# A nanobody against a four-helix bundle

A binder at this site faces a chemically mixed surface. Charged arginines and glutamates lie among small nonpolar patches on the helices, beside a loop built around a proline. Each binder side chain must suit its neighbours in both shape and charge.

The target was a four-helix bundle protein from unclassified Candidatus Saccharibacteria: MNISQIKAQKLEDRMMVFAVSCIDLARNTSKTAENKVILNQLVRAASSVGANYTEANNAISKLDFRNKLYIAKKEAEESRYWLRLLGMSNPEVETAELVNESTELLLILQKSVSTLKNGN

The starting binder was a nanobody: QVQLVESGGGSVQAGGSLRLSCAASGSLIRILLMGWYRQAPGKQRELVAAITSSGSTQYADFVKGRFTISRDNAKNTVYLQMNSLKPEDTAVYYCKAKLTRESNPDYLYSYWGQGTQVTVSS

Backbone model:
Amino acid sequence: MNISQIKAQKLEDRMMVFAVSCIDLARNTSKTAENKVILNQLVRAASSVGANYTEANNAISKLDFRNKLYIAKKEAEESRYWLRLLGMSNPEVETAELVNESTELLLILQKSVSTLKNGN
Amino acid sequence: QVQLVESGGGSVQAGGSLRLSCAASGSLIRILLMGWYRQAPGKQRELVAAITSSGSTQYADFVKGRFTISRDNAKNTVYLQMNSLKPEDTAVYYCKAKLTRESNPDYLYSYWGQGTQVTVSS
């Protein structure tokens, strides 16, 4: 593997850890009717970040790669939203670390998209 | 640097009242949520009450009806009015704030106060 492939694999692994952490959070959060909705959306969005990034890394064209990156970025944004909503509606649930991790993933993905837009 | 300053703790007889205050200091911050937690000896810290910047409140089942949380957004201050106090309410009460900073508005930060003792004698 070259340096670019090593960085991609490390980011995929990081996204896997993020998704597992959101699943663990969901497992340990009380299951009120409203929380079931929020947690279902969080787990879907969080797991989709890495799924779409992995698809981007296996893309057949530059356009396909960019489109999958945009989707991964949107899923990270959505994960952040659900985490914030969960923490606001459940004061006892600690969400700051995962909110901040989703923010970091957003910034990484935004930088990758910006680099492609600039043509190199 | 953000600091939470609690006041209003002390000793009272059962049936009495106390009012706790917590002021969040710091420039260029936006408070999203403030709340009160308590920890009795040998127990885990537990939520007592919380209030959002929009005024939405949540209470733990054990204190609902006896305690009232309120806020003054201009002062970044939260209050807990505790009425009909019971010996079971004896604990250290901690203020907590969830906030963003103007320099990093996409990041969430949590801060705790140092705690204030509440002692309720039978």

Numbering is sequential along each chain and follows no antibody scheme. All structures and outcomes here were computed, not measured.

## CDR3 against the helices

The first mutant combined Q58Y, Y107R and L108F, and in the modelled complex it bound far less favorably than the starting design. Binder Q58 had rested on target P91, binder Y107 on target N100, T103 and E104, and binder L108 on target A96 and V99. The mutant had no reliable pose, and no single mutation could be blamed.

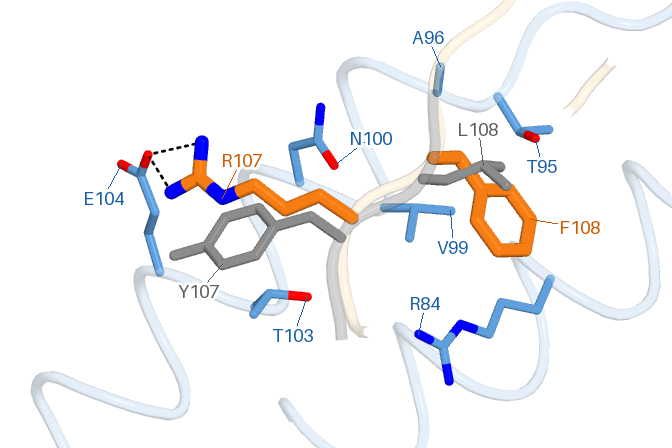
Binder L108F and Y107R near target R84, V99, N100 and E104, with old side chains gray, new ones orange and target residues blue. The close-ups each come from a single predicted structure, whose polar contacts are dashed; the description keeps to bonds found in a majority of the models.

With L108Y alone, predicted binding went down against the starting design. The tyrosine kept leucine's contacts, including a backbone hydrogen bond to target N100, and added packing and a hydrogen bond with target R84. However, binder D106 lost its salt bridge to target R80, and binder K98 its hydrogen bond to the target's P91 backbone. The larger ring may have disturbed its neighbours.

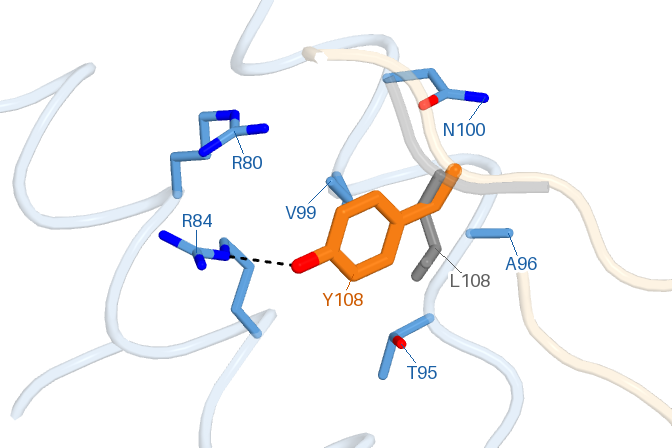
Binder L108Y with target R80, R84, A96, V99 and N100.

## The proline loop and its flanks

L33A, Q58R and K98L together were expected to weaken the complex greatly. Binder L33 in CDR1 and Q58 in CDR2 had both leaned on target P91, while K98 in CDR3 had hydrogen-bonded to the backbone of target G87, P91 and V93. All three loop contacts changed at once, and no trustworthy pose emerged.

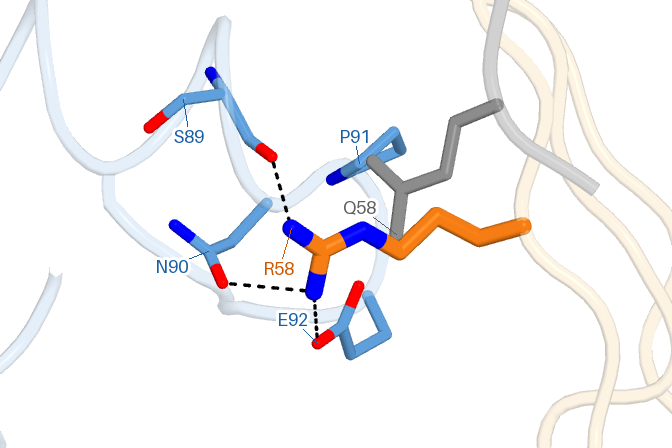
Binder Q58R beside target S89, N90, P91 and E92.

Relative to the starting design, L33T made the predicted interaction much weaker. Leucine had covered target P91, whereas the shorter threonine only grazed target M88. Binder L47 also came away from target P91, and binder T52 from target M88, suggesting that leucine supported the surrounding packing in this design.

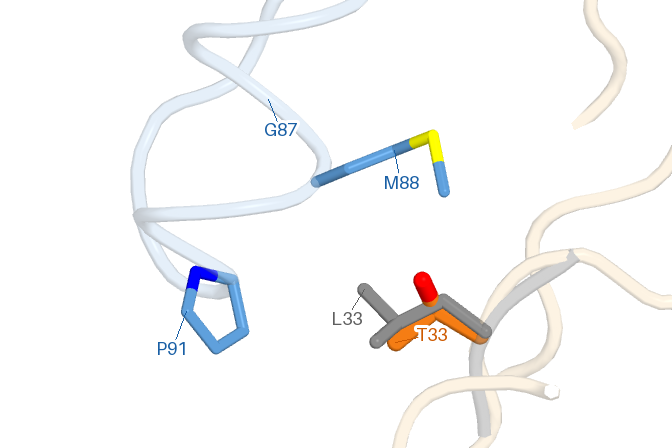
Binder L33T near target G87, M88 and P91.

For A50W, K96M and D106V together, the computed change was a large decrease in binding. A bulky tryptophan replaced the alanine against target P91, and the salt bridges from binder K96 to target E94 and binder D106 to target R80 were removed. Without a credible pose, these effects could not be separated.

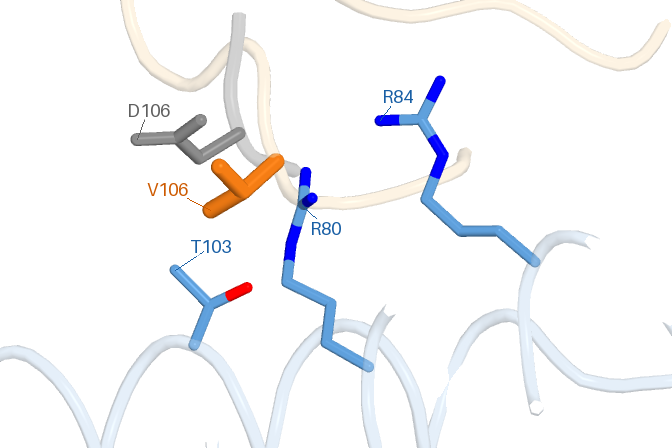
Binder D106V, laid onto the earlier design's pose, with target R80, R84 and T103.

The next mutant carried L33M, D106A and L108P, and was predicted to bind far more weakly than the starting design. It also lacked a dependable pose. Proline has no backbone NH and restricts loop shape, so it might have upset the backbone bond from binder position 108 to target N100, but the other mutations could have mattered as much.

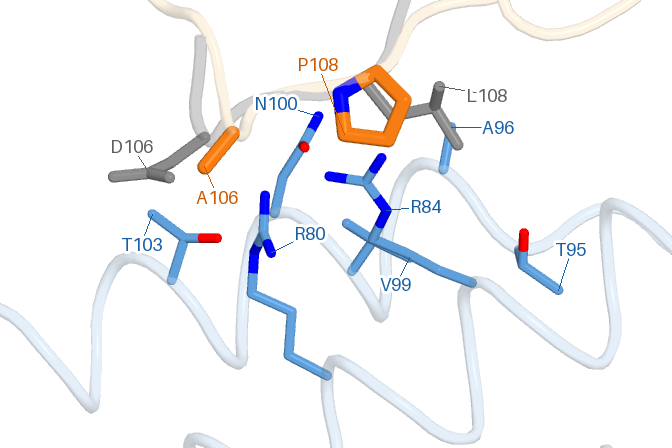
Binder L108P and D106A, laid onto the earlier design's pose, near target R80, V99, N100 and T103.

## The charged side chains around CDR3

In the modelled complex, L108E bound more favorably than the starting design. Glutamate kept the packing on target A96 and V99 and the backbone bond to target N100, and added a salt bridge with target R84. Its methylene groups apparently stood in for leucine while its carboxylate reached the arginine. Binder K98 meanwhile traded backbone bonds to target P91 and V93 for a bond to target T95. This mutant became the best design so far.

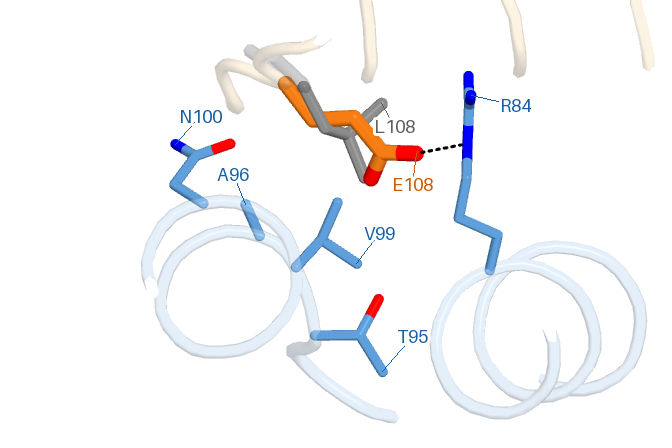
Binder L108E with target R84, A96, V99 and N100.

With K96M added, predicted binding fell sharply against the best design so far. Binder K96 had formed a salt bridge with target E94, and the methionine mutant had no reliable pose. Methionine is similar in length but neutral, so the charge was probably what mattered.

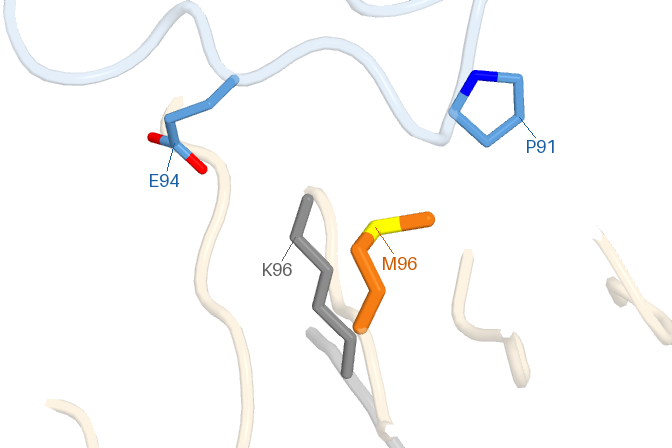
Binder K96M near target P91 and E94.

Y107H was expected to weaken the complex greatly. Like tyrosine, histidine packed on target N100 and T103 and hydrogen-bonded to target E104, but it no longer packed against that glutamate. The smaller ring seemed to cover too little of the helix, although the visible change was modest for so large a drop.

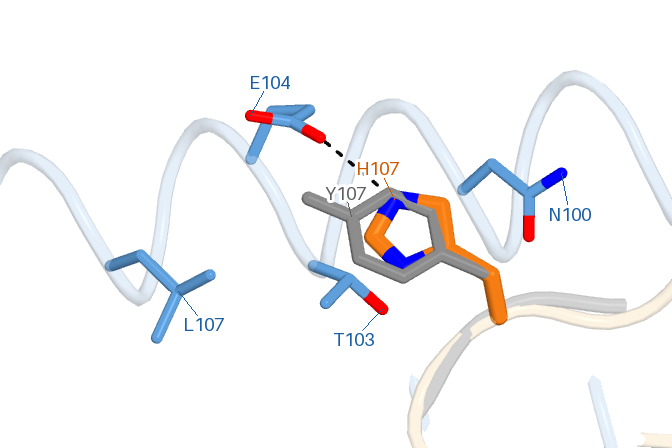
Binder Y107H with target N100, T103, E104 and L107.

Relative to the best design so far, Y107K made the predicted interaction much weaker. Lysine formed a salt bridge with target E104, but of tyrosine's packing partners it kept only target N100. Taken with histidine, this suggested that a broad ring mattered more here than a complementary charge.

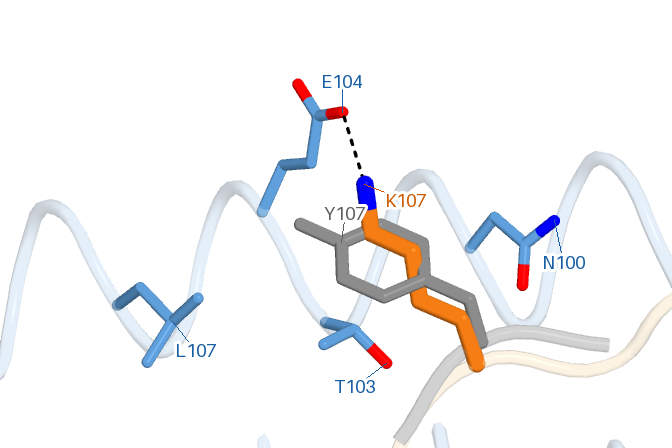
Binder Y107K with target N100, T103, E104 and L107.

For D106L, the computed change was an increase in binding. Leucine gave up aspartate's salt bridge to target R80, but kept the packing on that arginine and the backbone bonds to target R80 and T103. It also added packing on target T103. An exposed salt bridge competes with water, so nonpolar contact may have been worth more here. D106L joined L108E in the best design so far.

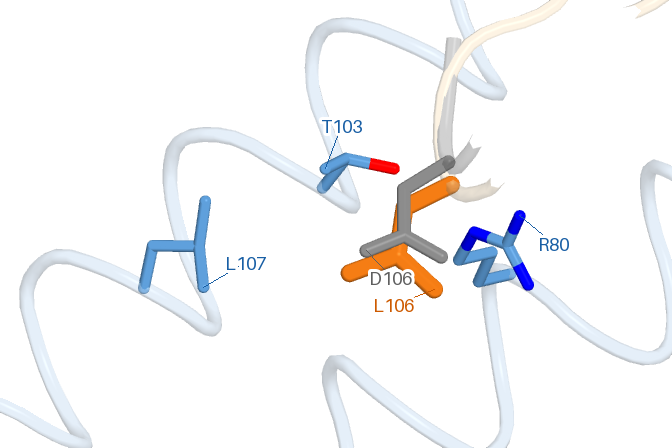
Binder D106L with target R80, T103 and L107.

The E108R mutant was predicted to bind far more weakly than the best design so far. Glutamate had paired with target R84 and rested on target V99, whereas the arginine mutant had no convincing pose. Repulsion between the two arginines was a likely cause.

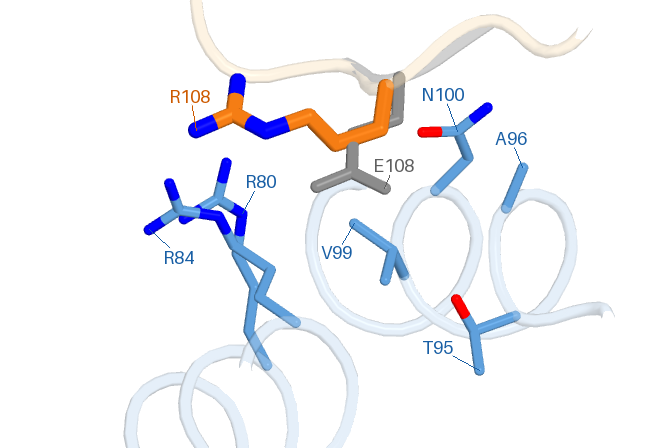
Binder E108R, laid onto the earlier design's pose, near target R80, R84, V99 and N100.

## The P91 and V99 patches

In the modelled complex, L33G bound less favorably than the best design so far. Leucine had packed on target P91, but glycine made no lasting contact. Binder L32 lost target M88, and the binder's framework residues Y37 and L47 lost target P91. Although binder E108 gained packing on target A96, removing the side chain appeared to loosen the hold on the loop.

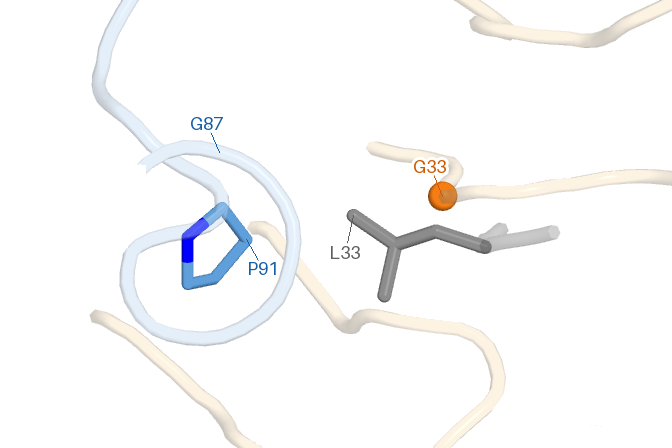
Binder L33G near target G87 and P91.

With E108S, predicted binding dropped steeply against the best design so far, and no dependable pose was found. Serine is uncharged and short, so it could probably replace neither glutamate's salt bridge to target R84 nor its packing on target V99.

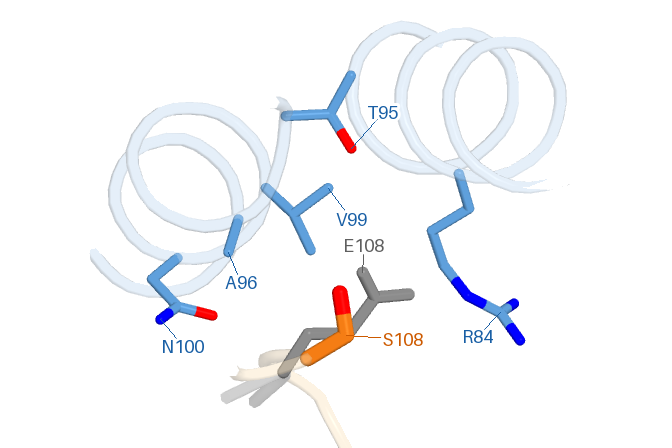
Binder E108S, laid onto the earlier design's pose, near target R84, A96, V99 and N100.

The reversion E108L was expected to weaken the complex. Leucine packed on target A96 and V99 and kept the backbone bond to target N100, and binder K98 regained its bond to the target's V93 backbone. The salt bridge to target R84 was gone, however. This loss was milder than serine's, suggesting that packing and charge each contributed.

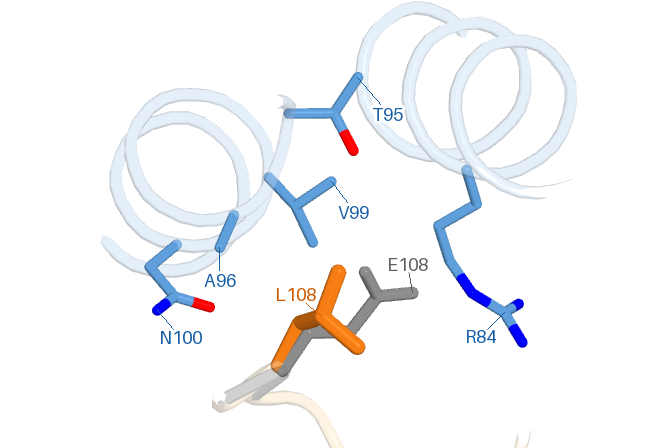
Binder E108L with target R84, A96, V99 and N100.

Relative to the best design so far, L33T, Q58R and K98L together made the predicted interaction stronger, and all three were kept. Threonine packed on target M88 as well as P91. Arginine gave up glutamine's packing on target P91 but kept its bond to the target's S89 backbone, adding a hydrogen bond to target N90 and a salt bridge with target E92. Binder L98 only brushed target G87 and A96, without lysine's hydrogen bonds, and binder L47 left target P91.

No one mutation could take the credit. In the starting design, L33T alone and Q58R with K98L and L33A had both fared much worse, so their effects seemed to depend on the surrounding sequence.

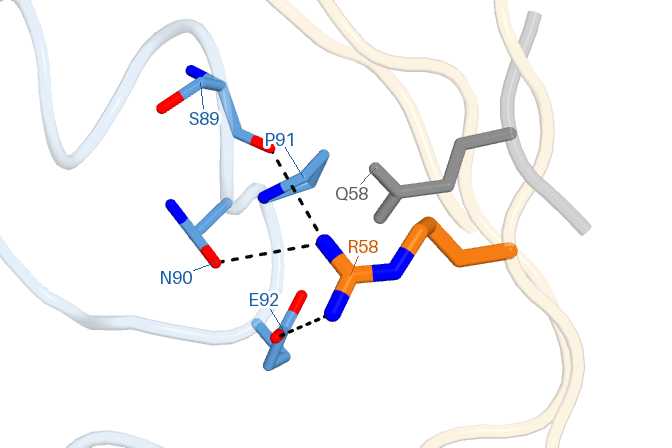
Binder Q58R with target S89, N90, P91 and E92.

## The whole interface

The best design overall carried L33T, Q58R, K98L, D106L and L108E. It had a confidently modelled interface and was predicted to bind far better than the start.

Its sequence was: QVQLVESGGGSVQAGGSLRLSCAASGSLIRILTMGWYRQAPGKQRELVAAITSSGSTRYADFVKGRFTISRDNAKNTVYLQMNSLKPEDTAVYYCKALLTRESNPLYEYSYWGQGTQVTVSS

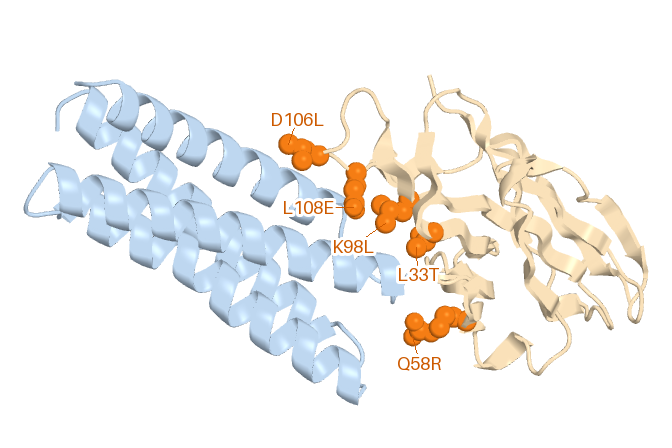
The final complex, with the target pale blue, the binder pale orange and side chains that differ from the start as orange spheres.

Along the helices, the predictions favored three adjacent binder residues: leucine at 106 against target T103, tyrosine at 107 across target N100, T103 and E104, and glutamate at 108 spanning target V99 and R84. Backbone hydrogen bonds to target R80, N100 and T103 anchored this stretch.

At the loop, they favored lysine at binder position 96 facing target E94, and packing around target M88 and P91 from binder L32, T33, A50 and T52. Binder R58 reached target E92, but was supported only together with T33 and L98.

The predictions argued against removing the charge at binder position 96, shrinking position 33 on its own, or putting histidine or lysine at 107. At 108, they disfavored anything positive, very short or bulky in place of glutamate.